# A nanobody against a PadR family regulator

The target, a PadR family transcriptional regulator from Bacillales: MEFVILGLLLLRDLTQYEIKSILERKVSPFYSASLGSIQAALKKLESGGHADRQEVVQGGRRKLVYAISDEGKRHFLDWMKADVPP

The starting nanobody: QVQLQESGGGLVAAGGSLRLSCAASGNIFRPLEMGWYRQAPGKERELVASILINGEPDYADSVKGRFTISRDNAKNTVYLAMASLKPEDTAVYYCAAIALLPDASGTGFDDITGYWGQGTQVTVSS

Backbone model:
Amino acid sequence: MEFVILGLLLLRDLTQYEIKSILERKVSPFYSASLGSIQAALKKLESGGHADRQEVVQGGRRKLVYAISDEGKRHFLDWMKADVPP
Amino acid sequence: QVQLQESGGGLVAAGGSLRLSCAASGNIFRPLEMGWYRQAPGKERELVASILINGEPDYADSVKGRFTISRDNAKNTVYLAMASLKPEDTAVYYCAAIALLPDASGTGFDDITGYWGQGTQVTVSS
């Protein structure tokens, strides 16, 4: 789950609710996209330095938006280049 | 446009073996994750096995020790080796993939989307 969420954040900044919606509608053949599971994955990405959280005011509402870090971008691209061991 | 094509299904006696293959084709760099679901009549579709781009597998408990998932990244192909087959393994088996799609320039990405194959029937006779 963490790897796919990191890939979504590579494409654009997202709230946890937007991530849930995308996983349920477009991506989730492999994941049951509960908010608890998404929050746990985002916490791991933050603590690993791969994603950052920020408050954004949009239309008078406060939202928590997640963004990929530079280290997160490097980490994801390294995964994309990984070979399957013999 | 990404397509998934399954092969290798059929009729087999209990205790027998089959190997399923699924190739991803189209405008894709590399599937992030590939795997197999199955759906028996009157039941919900369930995960059988999945495999990440780095080869890390995950299995349903019902198939552990009997099924082996693998992938060939050069061919964008996933395999499911099924051994010690039981009548309860009878289902339509669907390939699934999460794909990273290139943007219009071909130098970056603009989407991550999941795909399903058309399914292949596996029937295990008692």

The site combines target helices bearing L8, L11, K26, F76, W79 and M80 with a loop running from V27 to Y31. The nanobody meets it with all three binding loops (CDRs) and some framework. Numbering is sequential along each chain, without an antibody scheme, and all mutations are in the binder. The structures and binding effects described here come from computation, not from experiment. Each mutant is compared with the working design, the best one so far.

## Contacts with the target's helices and loop

What does I53V + D111N do to the starting nanobody?

Result: Predicted affinity is essentially unchanged, and neither mutation is kept. In CDR2, the smaller valine still packs against target W79 and M80. In CDR3, N111 gives up the aspartate's salt bridge to target K26, while binder R30 gains a hydrogen bond to the target M80 backbone. The salt bridge may be dispensable, or its loss may be offset.

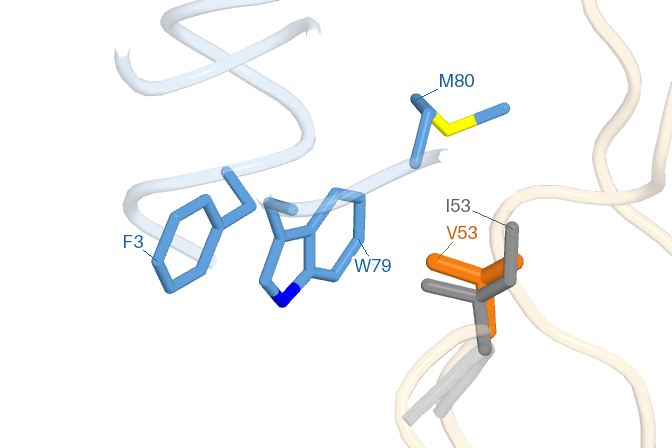
I53V beside target F3, W79 and M80, with the old side chain gray, the new one orange and the target's residues blue. Throughout, dashed lines are the polar contacts of just the one model drawn; the text follows the consensus of the predictions, so the two can differ.

How does E33Q + I53L + T113P fare?

Result: This mutant is a poorer predicted binder, with no reliable pose to inspect. Originally, E33 in CDR1 hydrogen-bonds to target Y31, I53 rests on target W79 and M80, and T113 grazes target K26. Proline might strain the CDR3 backbone next to binder G114, which bonds to that lysine's backbone, but the mutations cannot be separated.

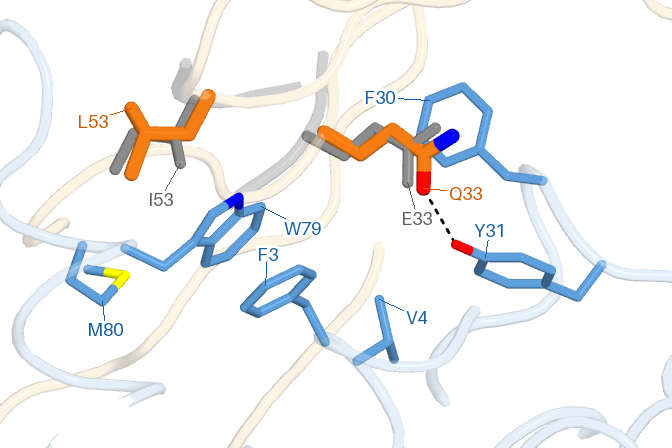
I53L and E33Q with target F30, Y31, W79 and M80.

What happens with I98Y in CDR3?

Result: Predicted affinity decreases sharply. I98 nestles against target V27, F30 and Y31, and with tyrosine the complex cannot be modelled confidently. The space probably suits a compact aliphatic side chain and has no room for a phenol ring.

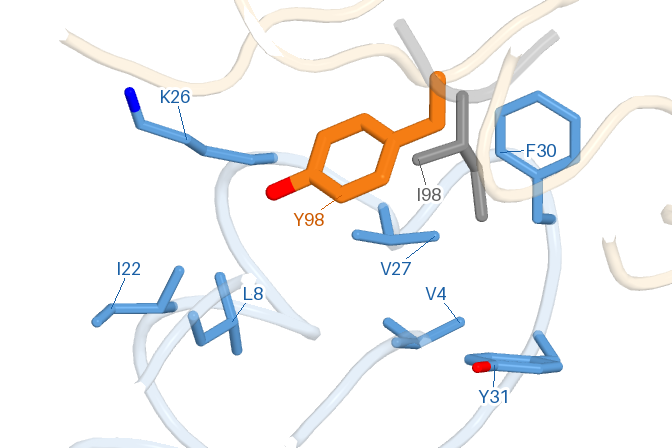
I98Y among target residues including V27, F30 and Y31.

What about E33Q + I112M + T113Y?

Result: The combination is computed to be favorable and becomes the working design. Q33 preserves the glutamate's contact with target F30 and hydrogen bond to target Y31, without the charge. Flexible M112 keeps target G7 and L8 and trades L11 for V27, while Y113 lies against target K26, which threonine hardly reached. Nearby, binder L100 shifts from target M80 to L11, and binder F109 picks up target L77. Better packing may explain the gain, though no one mutation can claim it.

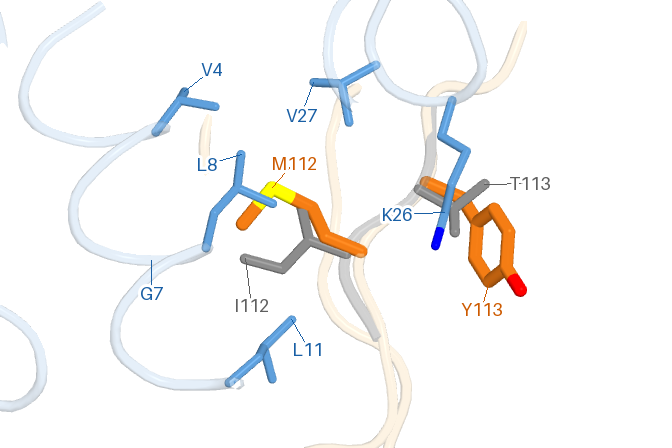
I112M and T113Y with target G7, L8, L11, K26 and V27.

## The rim and the hydrophobic patch

Does G55A in CDR2 make a difference?

Result: Predicted binding stays about level, so glycine remains. G55 only brushes target V84, and alanine makes no consistent contact, leaving its methyl group little to contribute.

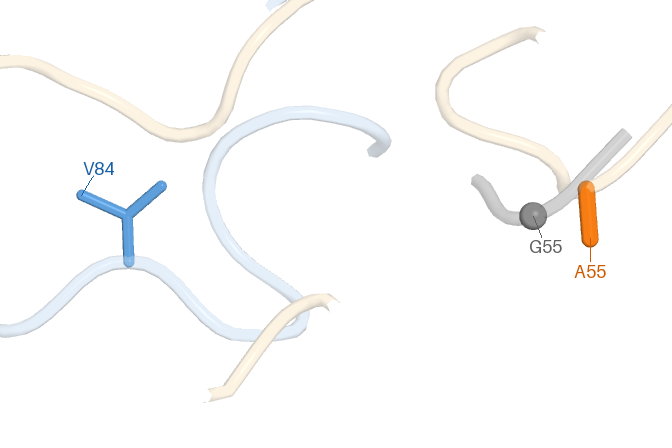
G55A near target V84.

How does I53L + D110S + M112E compare?

Result: These mutations are predicted to impair binding severely, and no dependable pose emerges. In the working design, I53 touches target F3, W79 and M80, D110 skims target L11, and M112 sits against target G7, L8 and V27. Putting a carboxylate on that last, nonpolar surface is the likeliest cost, although it is not tested alone.

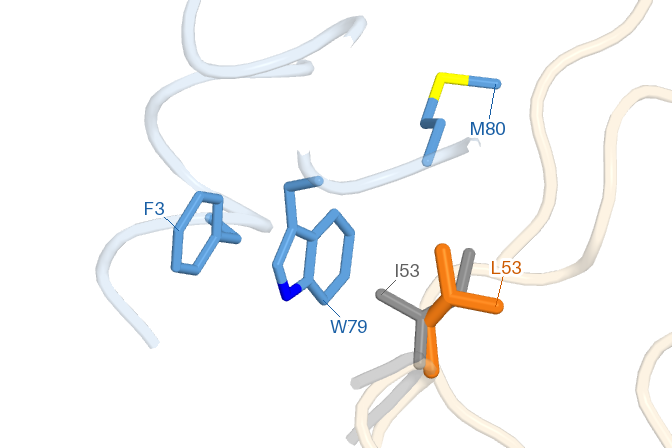
I53L with target F3, W79 and M80.

What follows from F109W + Y113N in CDR3?

Result: The mutant is a comparable predicted binder and is set aside. Tryptophan covers target L10 and L77 as phenylalanine does. N113 replaces the ring's packing against target K26 with a hydrogen bond, suggesting that this lysine can be engaged through either its hydrocarbon chain or its polar groups.

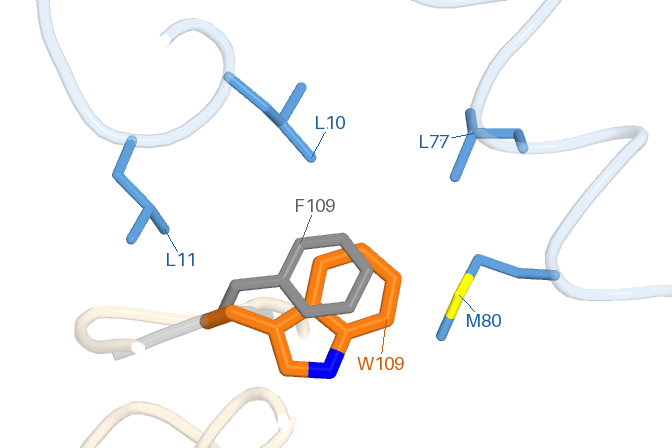
F109W with target L10, L11, L77 and M80.

What is the effect of L100S?

Result: It is computed to be strongly unfavorable. This CDR3 leucine spans target L11 and F76, and the serine mutant has no convincing placement. A short, polar side chain presumably leaves those greasy residues poorly covered.

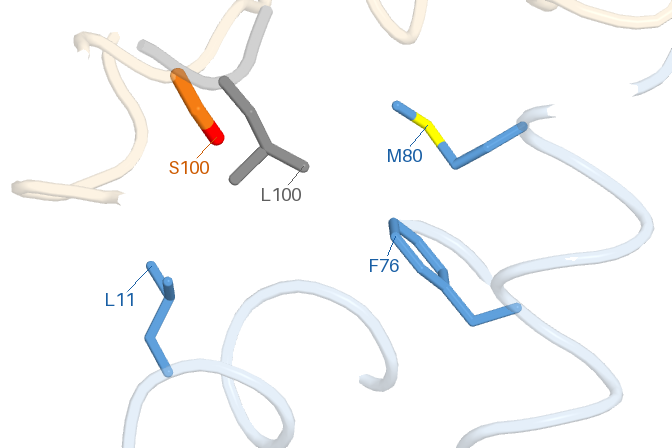
L100S with target L11, F76 and M80.

Turning to CDR1, what does R30Y + L32Q do?

Result: Predicted affinity drops steeply, and the pose becomes uncertain. Beforehand, R30 hydrogen-bonds to the backbone of target A82, and L32 fits against target F3, F76 and M80. An amide seems ill suited to that hydrophobic cluster, but losing the arginine may also matter.

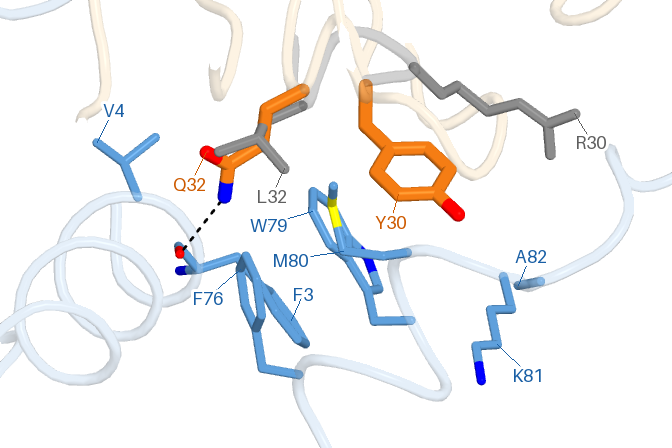
L32Q and R30Y with target residues including F3, F76, M80 and A82.

And A97D + L100E + Y113Q, all in CDR3?

Result: This is a much poorer predicted binder, whose contacts cannot be assigned reliably. It places acids at A97, on the fringe of target P29 and F30, and at L100, against target L11 and F76. It also removes the ring beside target K26. The outcome agrees with L100S in suggesting that position 100 should be nonpolar, though the other mutations may contribute.

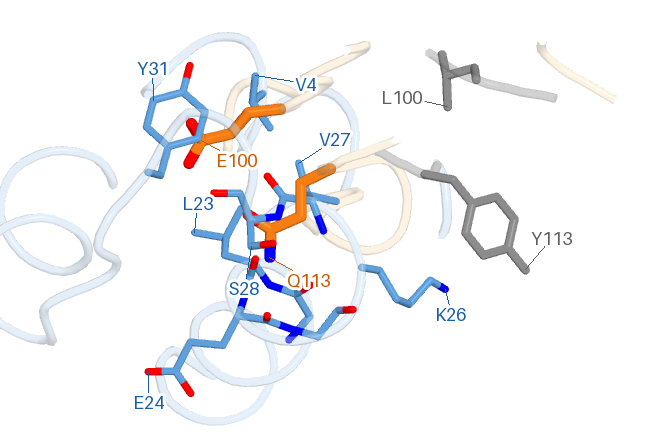
L100E and Y113Q, with the mutant laid onto the earlier design's pose and target residues including K26, V27 and Y31 drawn.

## Around target W79, L10 and K26

What does I53L do by itself?

Result: The computed effect is neutral, and isoleucine stays. Leucine retains target W79 and M80 but loses F3, while binder L32 also moves from target F3 to W79. Position 53 appears to accept similar aliphatic shapes, so I53L is unlikely to explain the earlier mutants that contained it on its own.

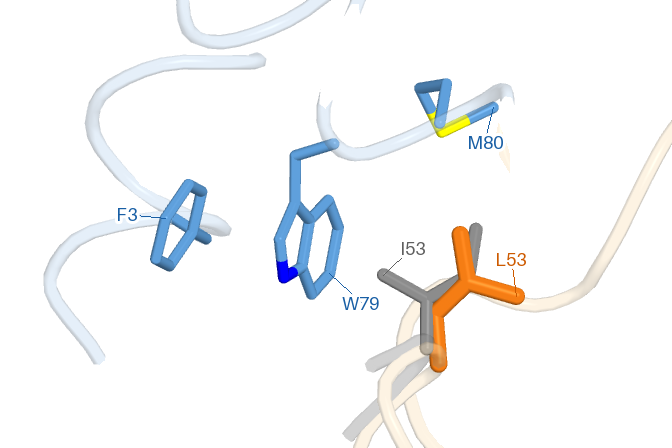
The single mutation I53L beside target F3, W79 and M80.

What if a hydroxyl moves between rings, as in F109Y + Y113F?

Result: Predicted affinity increases, and this mutant takes over as the working design. Y109 keeps target L10 and L77 and adds F76. F113 still lies along target K26, so that contact needs no hydroxyl, and binder A96 gains target P29. The broader reach of Y109 is a plausible cause, but the two mutations are only assessed together.

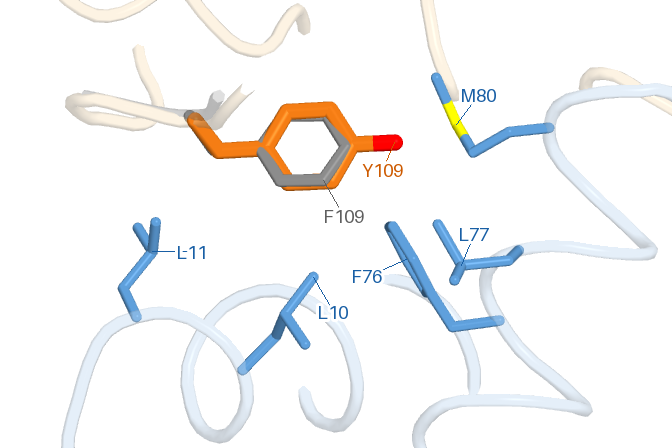
F109Y with target L10, L11, F76, L77 and M80.

Where does I53L + M112I lead?

Result: The pair is predicted to impair binding greatly. L53 again loses target F3, and I112 keeps target L8 and V27 but exchanges G7 for L11. Binder L47, A96 and Y109 lose target F30, P29 and F76, respectively. Since I53L was neutral in the previous working design, suspicion falls on M112I. Unbranched methionine may settle over the target's glycine more easily than branched isoleucine.

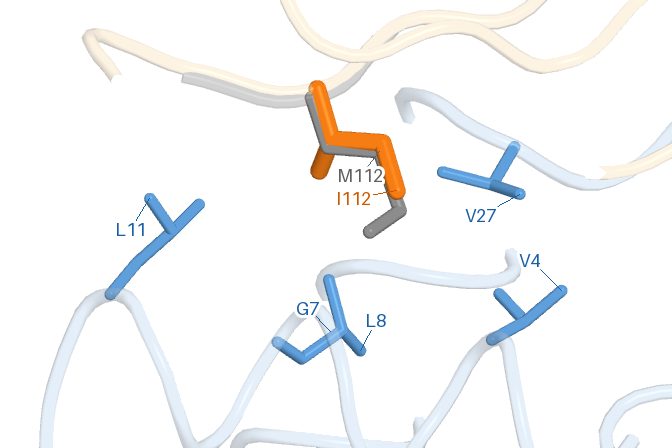
M112I with target V4, G7, L8, L11 and V27.

Does D110S alone matter?

Result: Predicted binding hardly moves, and the mutation is not adopted. Aspartate and serine both make only glancing contact with target L11, so the charge at this CDR3 position seems to count for little.

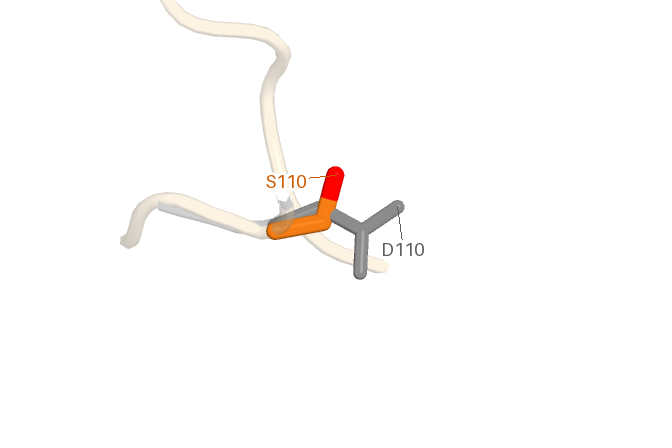
D110S, with no target residue close enough to be drawn.

## CDR1, CDR2 and the lysine-facing stretch of CDR3

How does Q33M + N54Y + G55S perform?

Result: It is computed to be highly unfavorable, with no trustworthy pose. Q33 packs with target F30 and Y31 and hydrogen-bonds to the latter, a bond methionine is poorly equipped to replace. N54 leans on target W79 and G55 borders target V84, so larger side chains could crowd CDR2. Either explanation is possible.

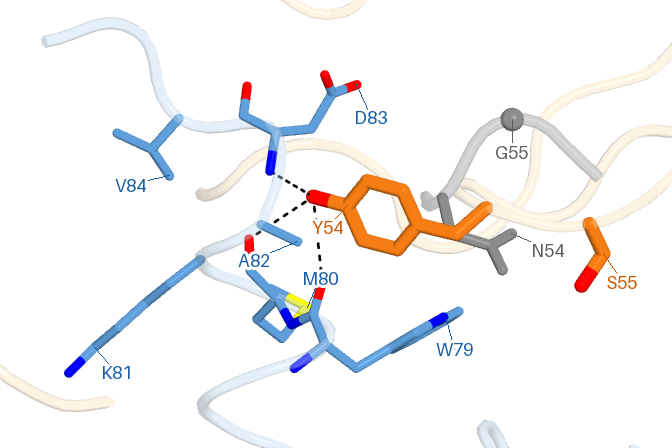
N54Y and G55S beside the target stretch from W79 to V84.

What comes of D111Y?

Result: The mutant is a poorer predicted binder. The salt bridge to target K26 disappears, and tyrosine merely grazes target L11. Binder Y109 swaps target F76 for M80, Q33 loses its packing against target Y31, and framework Y37 loses its hydrogen bond to the target F30 backbone. Because the mutant containing D111N held level without the salt bridge, the ring's bulk and these wider shifts may matter as much as the charge.

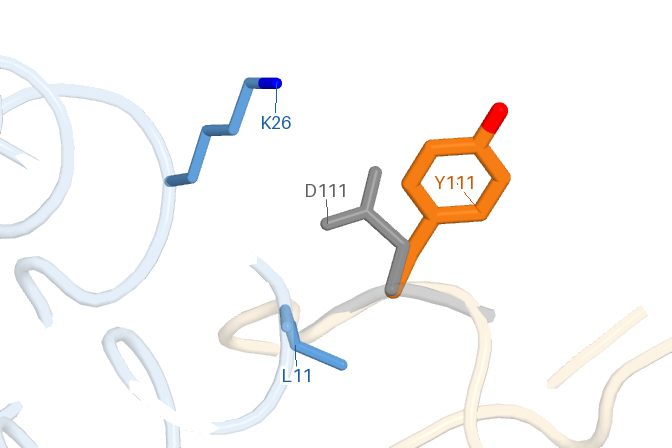
D111Y with target L11 and K26.

What do two aromatic side chains in CDR2, I53W + N54F, bring?

Result: Predicted affinity decreases dramatically, and the binder's position is left unresolved. I53 already covers target F3, W79 and M80, and N54 also touches that tryptophan. The surface is hydrophobic, but it probably cannot accommodate this much added volume.

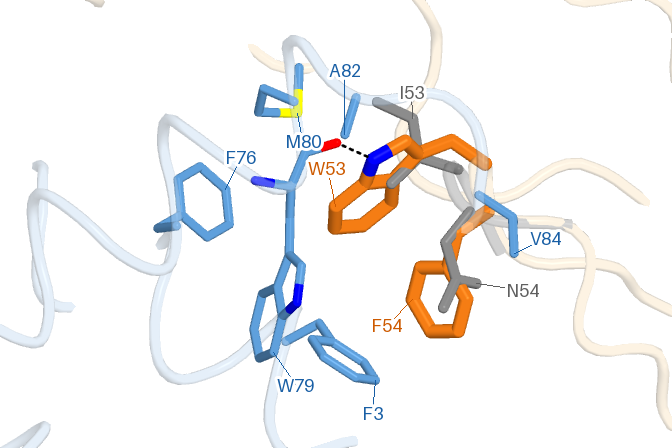
I53W and N54F with target residues including F3, W79 and M80.

What is the outcome of F113T?

Result: Restoring the original threonine is predicted to impair binding. It scarcely reaches target K26, where the ring packed, and binder Q33 and Y37 lose the same contacts as with D111Y. Given that the N113 mutant held level with a hydrogen bond, what seems to count is engaging the lysine in some way.

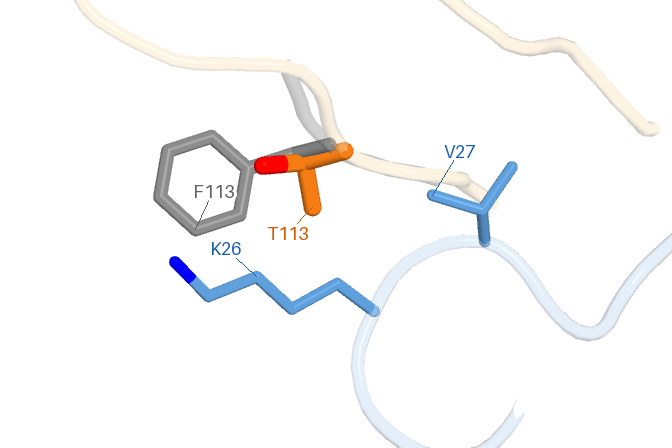
F113T beside target K26 and V27.

What does P31V in CDR1 do?

Result: This mutant is a far better predicted binder and becomes the working design. Neither proline nor valine holds a lasting contact with the target, but their neighbors shift. Binder F29 and R30 now pack against target M80, and L32 gains target W79. Meanwhile, binder L32 and I53 leave target F3, and L100 leaves target L11. Removing proline's backbone constraint may let CDR1 settle onto the helix, an indirect effect that the contacts alone cannot establish.

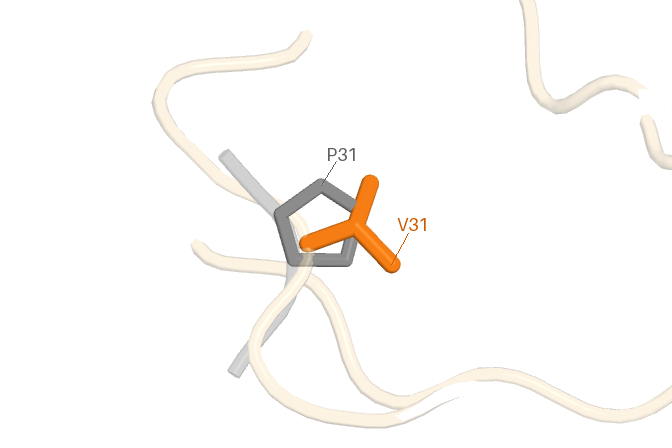
P31V, with no target residue near enough to be drawn.

## What the target wants from a binder

The best design overall carries P31V + E33Q + F109Y + I112M + T113F and is a far better predicted binder than the starting nanobody: QVQLQESGGGLVAAGGSLRLSCAASGNIFRVLQMGWYRQAPGKERELVASILINGEPDYADSVKGRFTISRDNAKNTVYLAMASLKPEDTAVYYCAAIALLPDASGTGYDDMFGYWGQGTQVTVSS

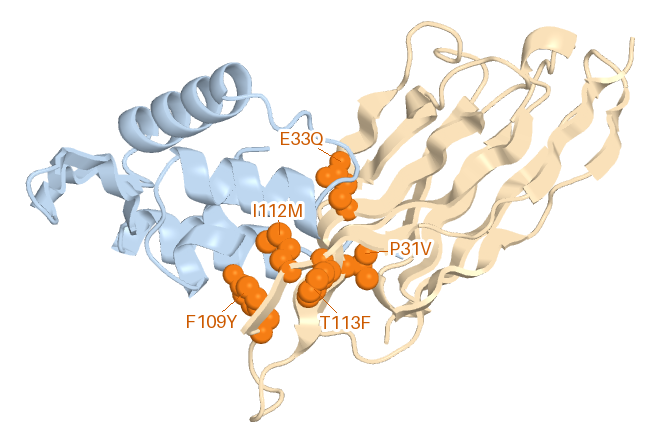
The whole final complex, with the target pale blue, the binder pale orange and the side chains that differ from the start as orange spheres.

At target F76, W79 and M80, the predictions favor moderately sized hydrophobic residues, such as binder L32 and I53, with valine instead of proline at position 31. At target V27, F30 and Y31, they favor compact I98, flanked by hydrogen bonds from binder Q33 and Y37.

Along the target helix from V4 to L11, they favor flexible M112 and an aromatic residue at 109, where tyrosine also hydrogen-bonds to the target G7 backbone in the final model. Target K26 is met by the binder's D111 salt bridge, F113 ring and G114 backbone. Leucine is preferred at 100, although it is not a steady contact in the final model, and peripheral positions 55 and 110 tolerate the small changes tried.

The predictions argue against tyrosine at 98 or 111, serine at 100 and threonine at 113. Less certainly, because these mutations come in combinations, they disfavor large rings at 53 and 54, polar or charged side chains at 32 and 112, and a return to isoleucine at 112.